Side-chain swaps in a nanobody designed against the spore protease YyaC

The starting design was a nanobody modelled against one face of YyaC, a spore protease from Bacillota, using all three CDR loops and part of its framework. Every structure and outcome here comes from computer prediction, with no laboratory measurement behind it. Residues are numbered sequentially along each chain, not by an antibody scheme.

Target sequence: MPAFKINHAIPDASDQIRNQIINLLSETVSNRPLLVVCIGTDRSTGDSLGPLAGSRLQTLLPDGDCPVYGTLENPVHAVNLADTLQSIQQLYHNPCIIAIDACLGQLNSVGMISVASGPLRPGAGVNKNLPEIGDLHITGIVNVGGFMEYFVLQNTRLSLVMKMAECIAQTLAETLPVFLPAANRKDTRYKPVRFETNYLR

Starting nanobody: EVQLVESGGGLVQPGGSLRLSCAASDYSLSDAIVGWYRQAPGKGREFVAAINWDGITHYADSVKGRFTISRDNSKNTVYLQMNSLRAEDTAVYYCAALDQTEKVKLYWGQGTQVTVSS

Backbone model:
Amino acid sequence: MPAFKINHAIPDASDQIRNQIINLLSETVSNRPLLVVCIGTDRSTGDSLGPLAGSRLQTLLPDGDCPVYGTLENPVHAVNLADTLQSIQQLYHNPCIIAIDACLGQLNSVGMISVASGPLRPGAGVNKNLPEIGDLHITGIVNVGGFMEYFVLQNTRLSLVMKMAECIAQTLAETLPVFLPAANRKDTRYKPVRFETNYLR
Amino acid sequence: EVQLVESGGGLVQPGGSLRLSCAASDYSLSDAIVGWYRQAPGKGREFVAAINWDGITHYADSVKGRFTISRDNSKNTVYLQMNSLRAEDTAVYYCAALDQTEKVKLYWGQGTQVTVSS
């Protein structure tokens, strides 16, 4: 399948990303519970793409419509990824997962957002022992690979990462409701207390 | 044209010291990540040390405690102070600069020879 990649800064980037997500989800989501898993930590700027996107997306979505795992306060990372996946599988029958992660790539690809079907291996090029995740994935190329990779990831410009995270989060917030039942959204909007987090059940 | 020029290499006895310099022309290093790599005969390039715009540094385990990277933005120059040199430090040393101010760009110098021999 040809790779979809687009620079986040072009004027219609969000529209093109949305159309790609719609195409992939229409084939995959069916009647499955839909949720998002954002991977990374705020301990390095380049690895913060996932948690930044997750935190923003959580504020943009109505509570309970689409669970979001991986935020700045509650990140999903190498240490807890396997446990997080196990918890998701216990809470949801046959979930459809959109995975979000940062990666390093070629110089001319920096700033691009990739959207593809199938799972990703989180932290590609850095940690190869993590489980695969996702029915589709969104990857942000935050810096160059093959050159001081750990140091480069830690020293990636936060302004770029935040712009990419905003693009991903806003696009998902506008796209995901297309796949949610309208009747169920009405009923869930009036739940009384919301002190629970997305990963408590 | 952006150029990085390394200097300060040479022949030195084991236990000796050298200071390498990396000077840039037509490009300001002040916002760049700058690093040193080395390549011994018959080997690939290996990371040595790096410094960011705030002066935060990172070192390969093989040189930690013996080498110090530093920058002088007023001279547009990055230095590698190499102390307690060993035969395995013999290599061509390359300076590299990663610019992220707009489009990510990577510049390499031509290299300077360091030989540690009795």

The nanobody's Y37, A96, L98, L106 and W108 surrounded target F147, while F47 and A50 met target M148 and Y37 hydrogen bonded to its backbone. Binder I33, N52, W53 and H58 covered the helix bearing target F151 and N155. In CDR3, Q100 formed hydrogen bonds with target N143 and the N155 backbone, and V104 rested on target L107 and V110. Each round was built on the running best and compared with it.

In round 1, S28T, Q100T and E102G were predicted to diminish binding. The variant could not be placed reliably on the target. Binder S28 and E102 had made no lasting contacts, whereas Q100 had bonded to target N143 and N155 and lain against R157. Threonine may be too short to span those partners, though glycine could also have loosened CDR3.

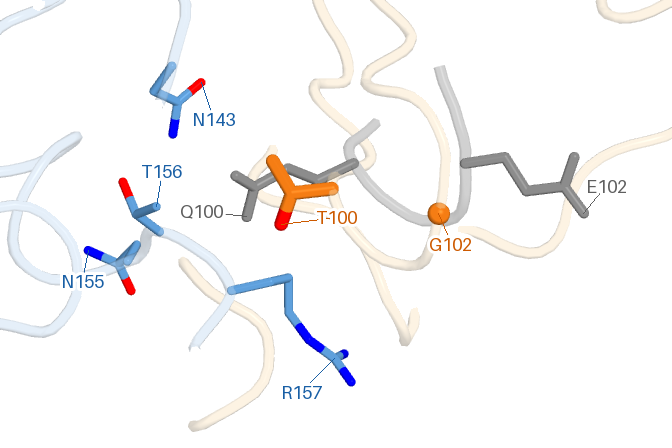
Q100T and E102G near target N143, N155 and R157, with old side chains gray, new ones orange and target residues blue. In every panel, a dashed line is a polar contact in that particular model; the discussion ignores those that don't recur across predictions.

Round 2 paired I33L with D54G and was predicted to boost binding. In CDR1, isoleucine had touched target F151 and N155, while leucine touched V152 and N155. Leucine branches farther from the backbone, which may suit this stretch of helix. Binder position 54 had no persistent contact in either form, but its glycine may have contributed. Both swaps entered the running best.

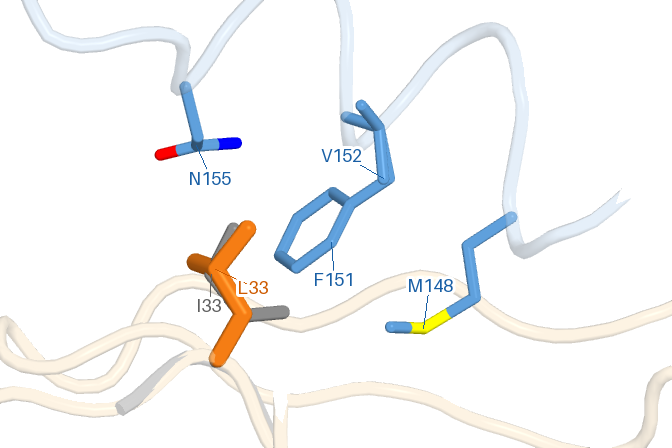
I33L beside target F151, V152 and N155.

L33Y and L98N, in round 3, were predicted to diminish binding sharply. No dependable arrangement of the complex emerged. Binder L33 had lain against target V152 and N155, and L98 against the nonpolar V144, F147 and V152. Tyrosine may have crowded the first site, and asparagine would have brought a polar amide into the second. The running best stood.

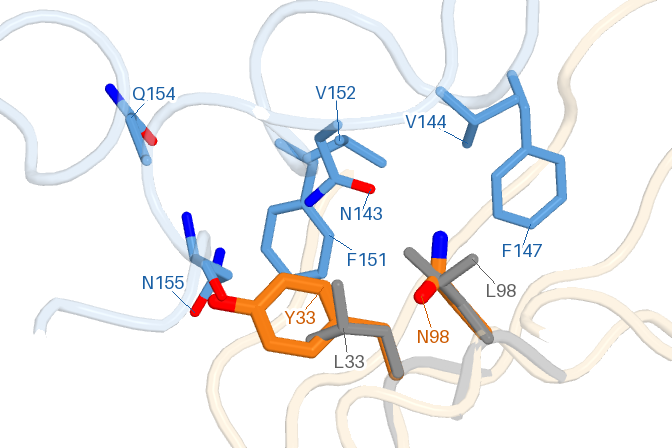
L33Y and L98N laid onto the earlier pose, near target V144, F147, V152 and N155.

For round 4, G35L with N52L was predicted to diminish binding greatly. The model left the nanobody's position uncertain. Binder G35 in CDR1 had only grazed target M148, and there may have been little room for a side chain. N52 in CDR2 had touched target F151 and hydrogen bonded to N155, a bond that a leucine side chain cannot form.

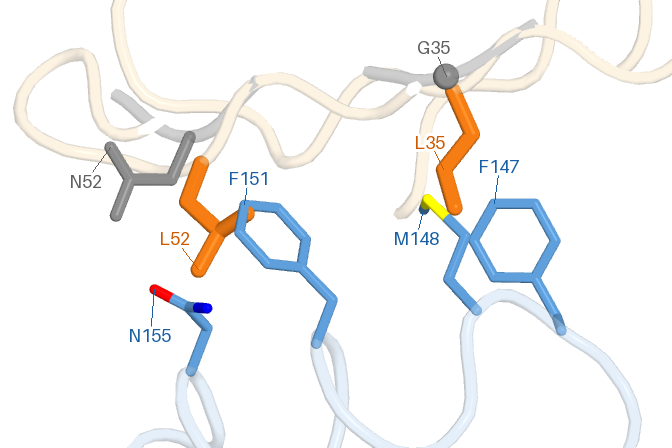
G35L and N52L laid onto the earlier pose, near target M148, F151 and N155.

Round 5 brought D31T, L33I and Q100I, and the prediction was greatly diminished binding. This complex also lacked a trustworthy structure. Binder D31 had no regular partner, and L33I restored a residue that the starting design had accommodated. That makes Q100I the likeliest cause, since isoleucine cannot replace the glutamine amide's hydrogen bonds in the polar patch around target N143.

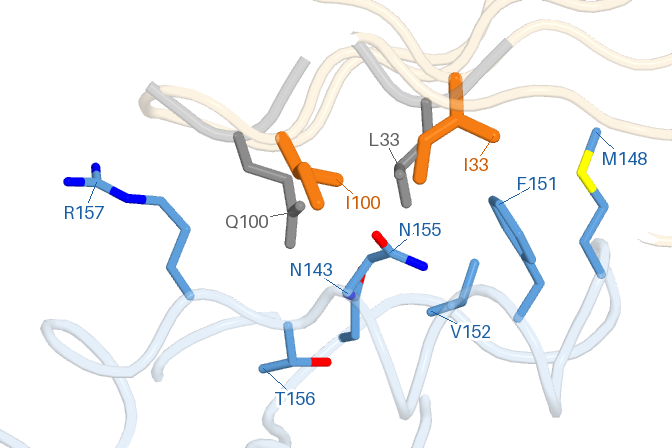
L33I and Q100I among target N143, V152, N155 and R157.

G35S, N52L and W53S made up round 6 and were predicted to diminish binding severely. No reliable placement was found. Binder N52 again lost its hydrogen-bonding amide, and serine replaced the W53 ring that had covered target N155. A smaller residue at binder position 35 than in round 4 did not rescue the design, which casts suspicion on the shared N52L without isolating it.

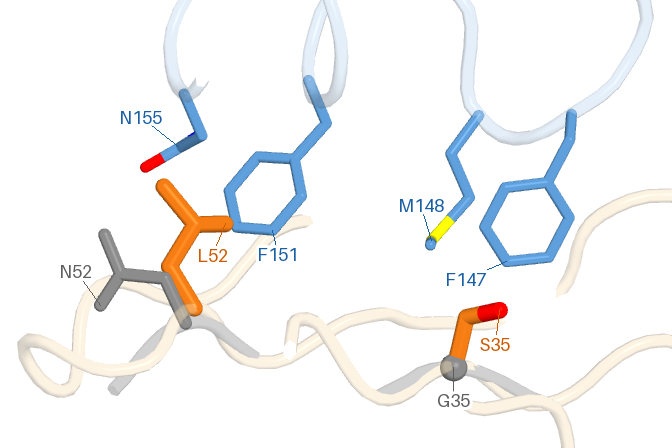
G35S and N52L laid onto the earlier pose, near target M148, F151 and N155.

Round 7 combined S28T, L33I and Q100I, which were predicted to diminish binding by a wide margin. The binding mode was again unresolved. The variant differed from round 5 only at binder positions with no lasting target contact. The repeated result therefore points toward the shared pair, which gave up L33 against target V152 and the Q100 amide beside N143.

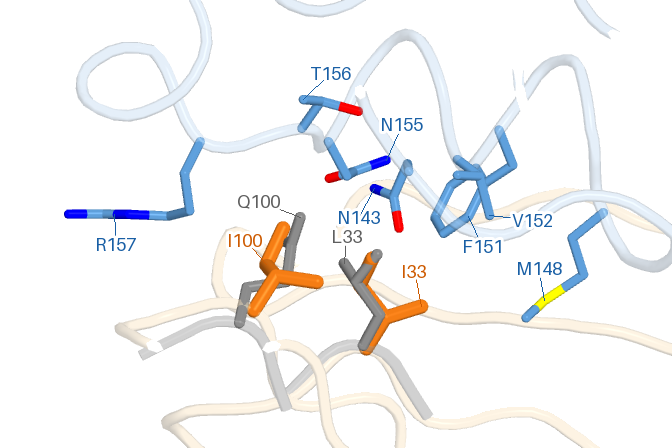
Q100I and L33I beside target N143, V152, N155 and R157.

In round 8, L29I, I56A and L106I were predicted to boost binding. Binder L106 in CDR3 had touched only target F147, while isoleucine also reached L107 and V144, plausibly fitting that nonpolar patch better. Binder position 29 stayed out of contact, and position 56 only brushed target F151 before and after. The gain came even though binder Y37 stopped packing against target M148, and L98 against V144 and V152. All three swaps were carried forward.

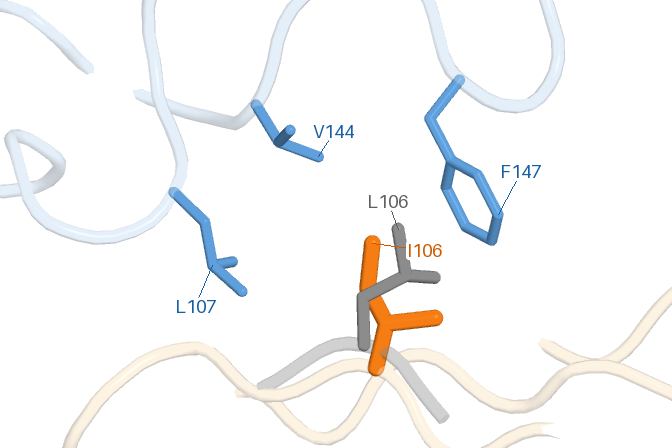
L106I against target L107, V144 and F147.

Round 9, with L98M and V104A, was predicted to diminish binding substantially. Methionine kept the leucine's contact with target F147 and added V152, and binder Y37 regained M148. However, alanine scarcely reached target L107 and V110, which valine had covered, and binder L33 lost touch with N155. Uncovering that hydrophobic surface may have cost more than the new contacts returned.

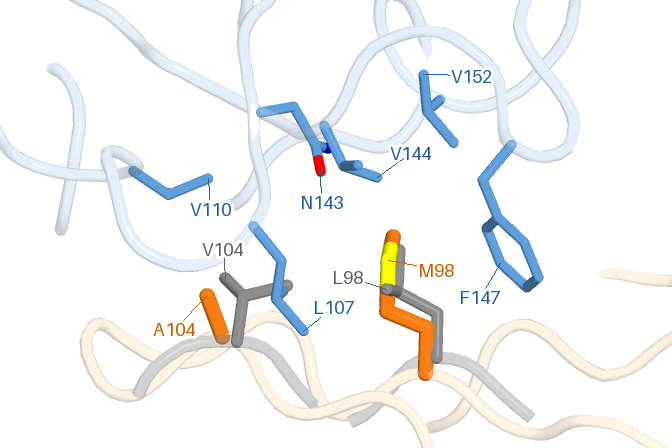
L98M and V104A near target L107, V110, F147 and V152.

K103P and V104F, in round 10, were predicted to boost binding. Valine had sat on target L107 and V110, whereas the larger phenylalanine spread across V110, N143 and L160. Proline, like the lysine before it, made no sustained contact, but it may have stiffened CDR3. Binder E102 gained a hydrogen bond to target H8, Q100 gained one to the R157 backbone, and L98 shifted from F147 to V144. The pair joined the running best, with the credit undivided.

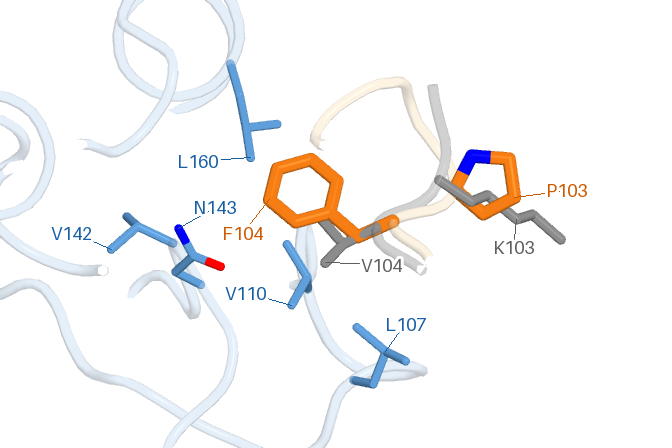
V104F and K103P near target L107, V110, N143 and L160.

Round 11 introduced H58N, Q100V and F104P, and binding was predicted to diminish markedly. Binder H58 in CDR2 had hydrogen bonded to target E149 and lain along Y150 and F151, but asparagine kept only F151. Valine touched target R157 without any of the glutamine's hydrogen bonds. Proline met target L107 and V110 but gave up N143 and L160, and binder E102 lost H8 and L160. Each smaller residue covered less of its site, so all three may have contributed.

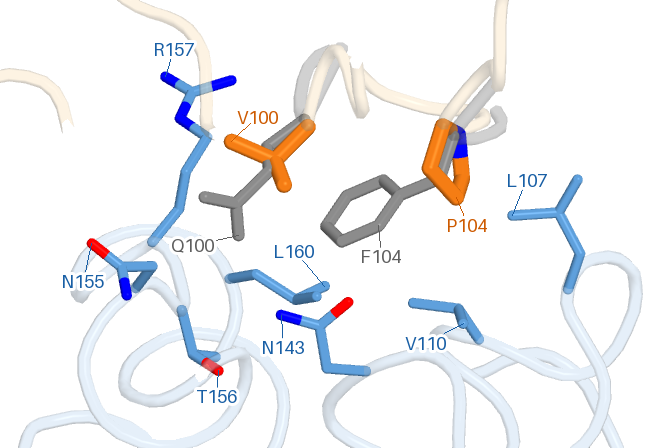
Q100V and F104P near target L107, V110, N143, R157 and L160.

With L33M and L98I, round 12 was predicted to diminish binding considerably. Methionine touched target F151, V152 and N155, just as leucine did in the running best. Isoleucine only skimmed target V144 and V152, where leucine had sat firmly on V144. Binder A96 also lost target F147, and both F47 and the H58 hydrogen bond let go of E149. These chemically mild swaps may have shifted how the nanobody was seated.

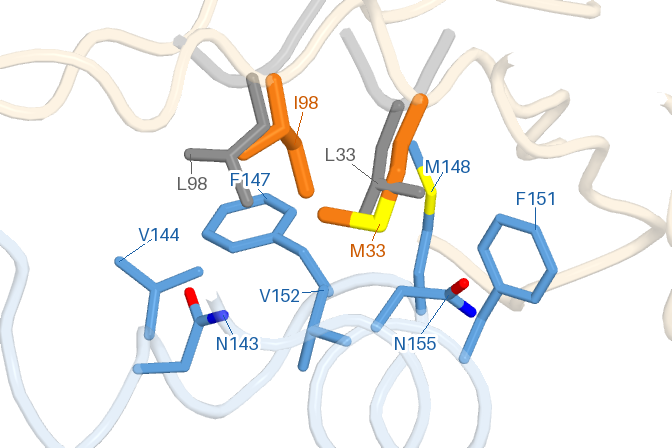
L33M and L98I beside target V144, F151, V152 and N155.

Round 13 tried T57M, Q100E and I106F, which were predicted to diminish binding steeply. Binder position 57 stayed at the fringe of target F151, and phenylalanine touched L107 and F147 as isoleucine had. Glutamate still bonded to target N143 and, through its own backbone, to R157, but the bonds to the target backbone at N155 and R157 were lost. A likely reason is that glutamine's amide can donate hydrogen bonds and a carboxylate cannot. Binder F47 and H58 also lost their hold on target E149, and A50 left M148.

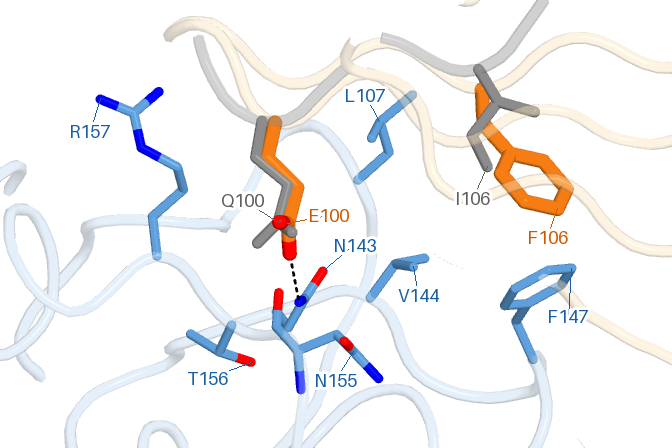
Q100E and I106F near target L107, N143, F147, N155 and R157.

In round 14, N52D and Q100R were predicted to diminish binding heavily. The model could not settle on a complex. Both swaps replaced a neutral amide with a charge. Aspartate could no longer act as a hydrogen-bond donor beside target N155, and the longer arginine may have fitted poorly by N143 or been repelled by target R157.

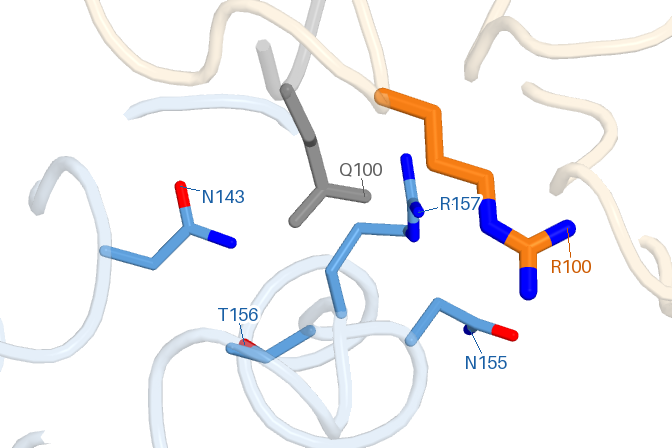
Q100R laid onto the earlier pose, near target N143, N155, T156 and R157.

N52R, W53P and F104Y, in round 15, were predicted to diminish binding strongly. Arginine bonded to target Q154, abandoning the asparagine's partners F151 and N155, while proline still touched N155 as tryptophan had. Tyrosine kept the phenylalanine's contacts and added target L107, so the CDR2 swaps seem the likelier cause. Despite some new packing elsewhere, binder F47 lost target E149, and the hydrogen bonds from H58 to E149 and from Q100 to the R157 backbone disappeared.

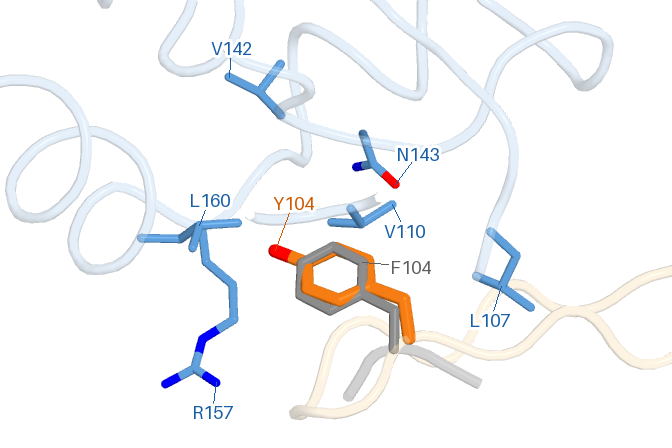
F104Y among target L107, V110, N143 and L160.

The best design overall came from round 10 and carried L29I, I33L, D54G, I56A, K103P, V104F and L106I. It was predicted to bind far better than the start, with a confidently modelled interface that included a salt bridge between binder E102 and target K163.

Final nanobody: EVQLVESGGGLVQPGGSLRLSCAASDYSISDALVGWYRQAPGKGREFVAAINWGGATHYADSVKGRFTISRDNSKNTVYLQMNSLRAEDTAVYYCAALDQTEPFKIYWGQGTQVTVSS

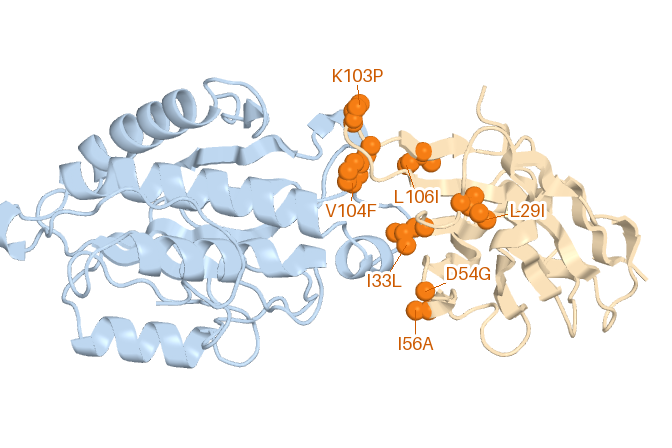
The final complex, with the target pale blue, the binder pale orange and side chains that differ from the start shown as orange spheres.

For this target, the predictions favor nonpolar cover over its hydrophobic residues, although no swap was tested alone. Binder Y37, A96, I106 and W108 enclosed target F147, and F47 and A50 covered M148. Leucine was preferred at binder positions 33 and 98, facing target V152 and V144, and phenylalanine at 104, over V110 and L160. At the polar sites, the predictions favor neutral amides at binder positions 52 and 100, facing target N155 and N143, along with H58 beside E149 and E102 beside H8 and K163. They argue against shrinking position 104, adding a side chain at 35, or exchanging either amide for a charged or hydrophobic residue.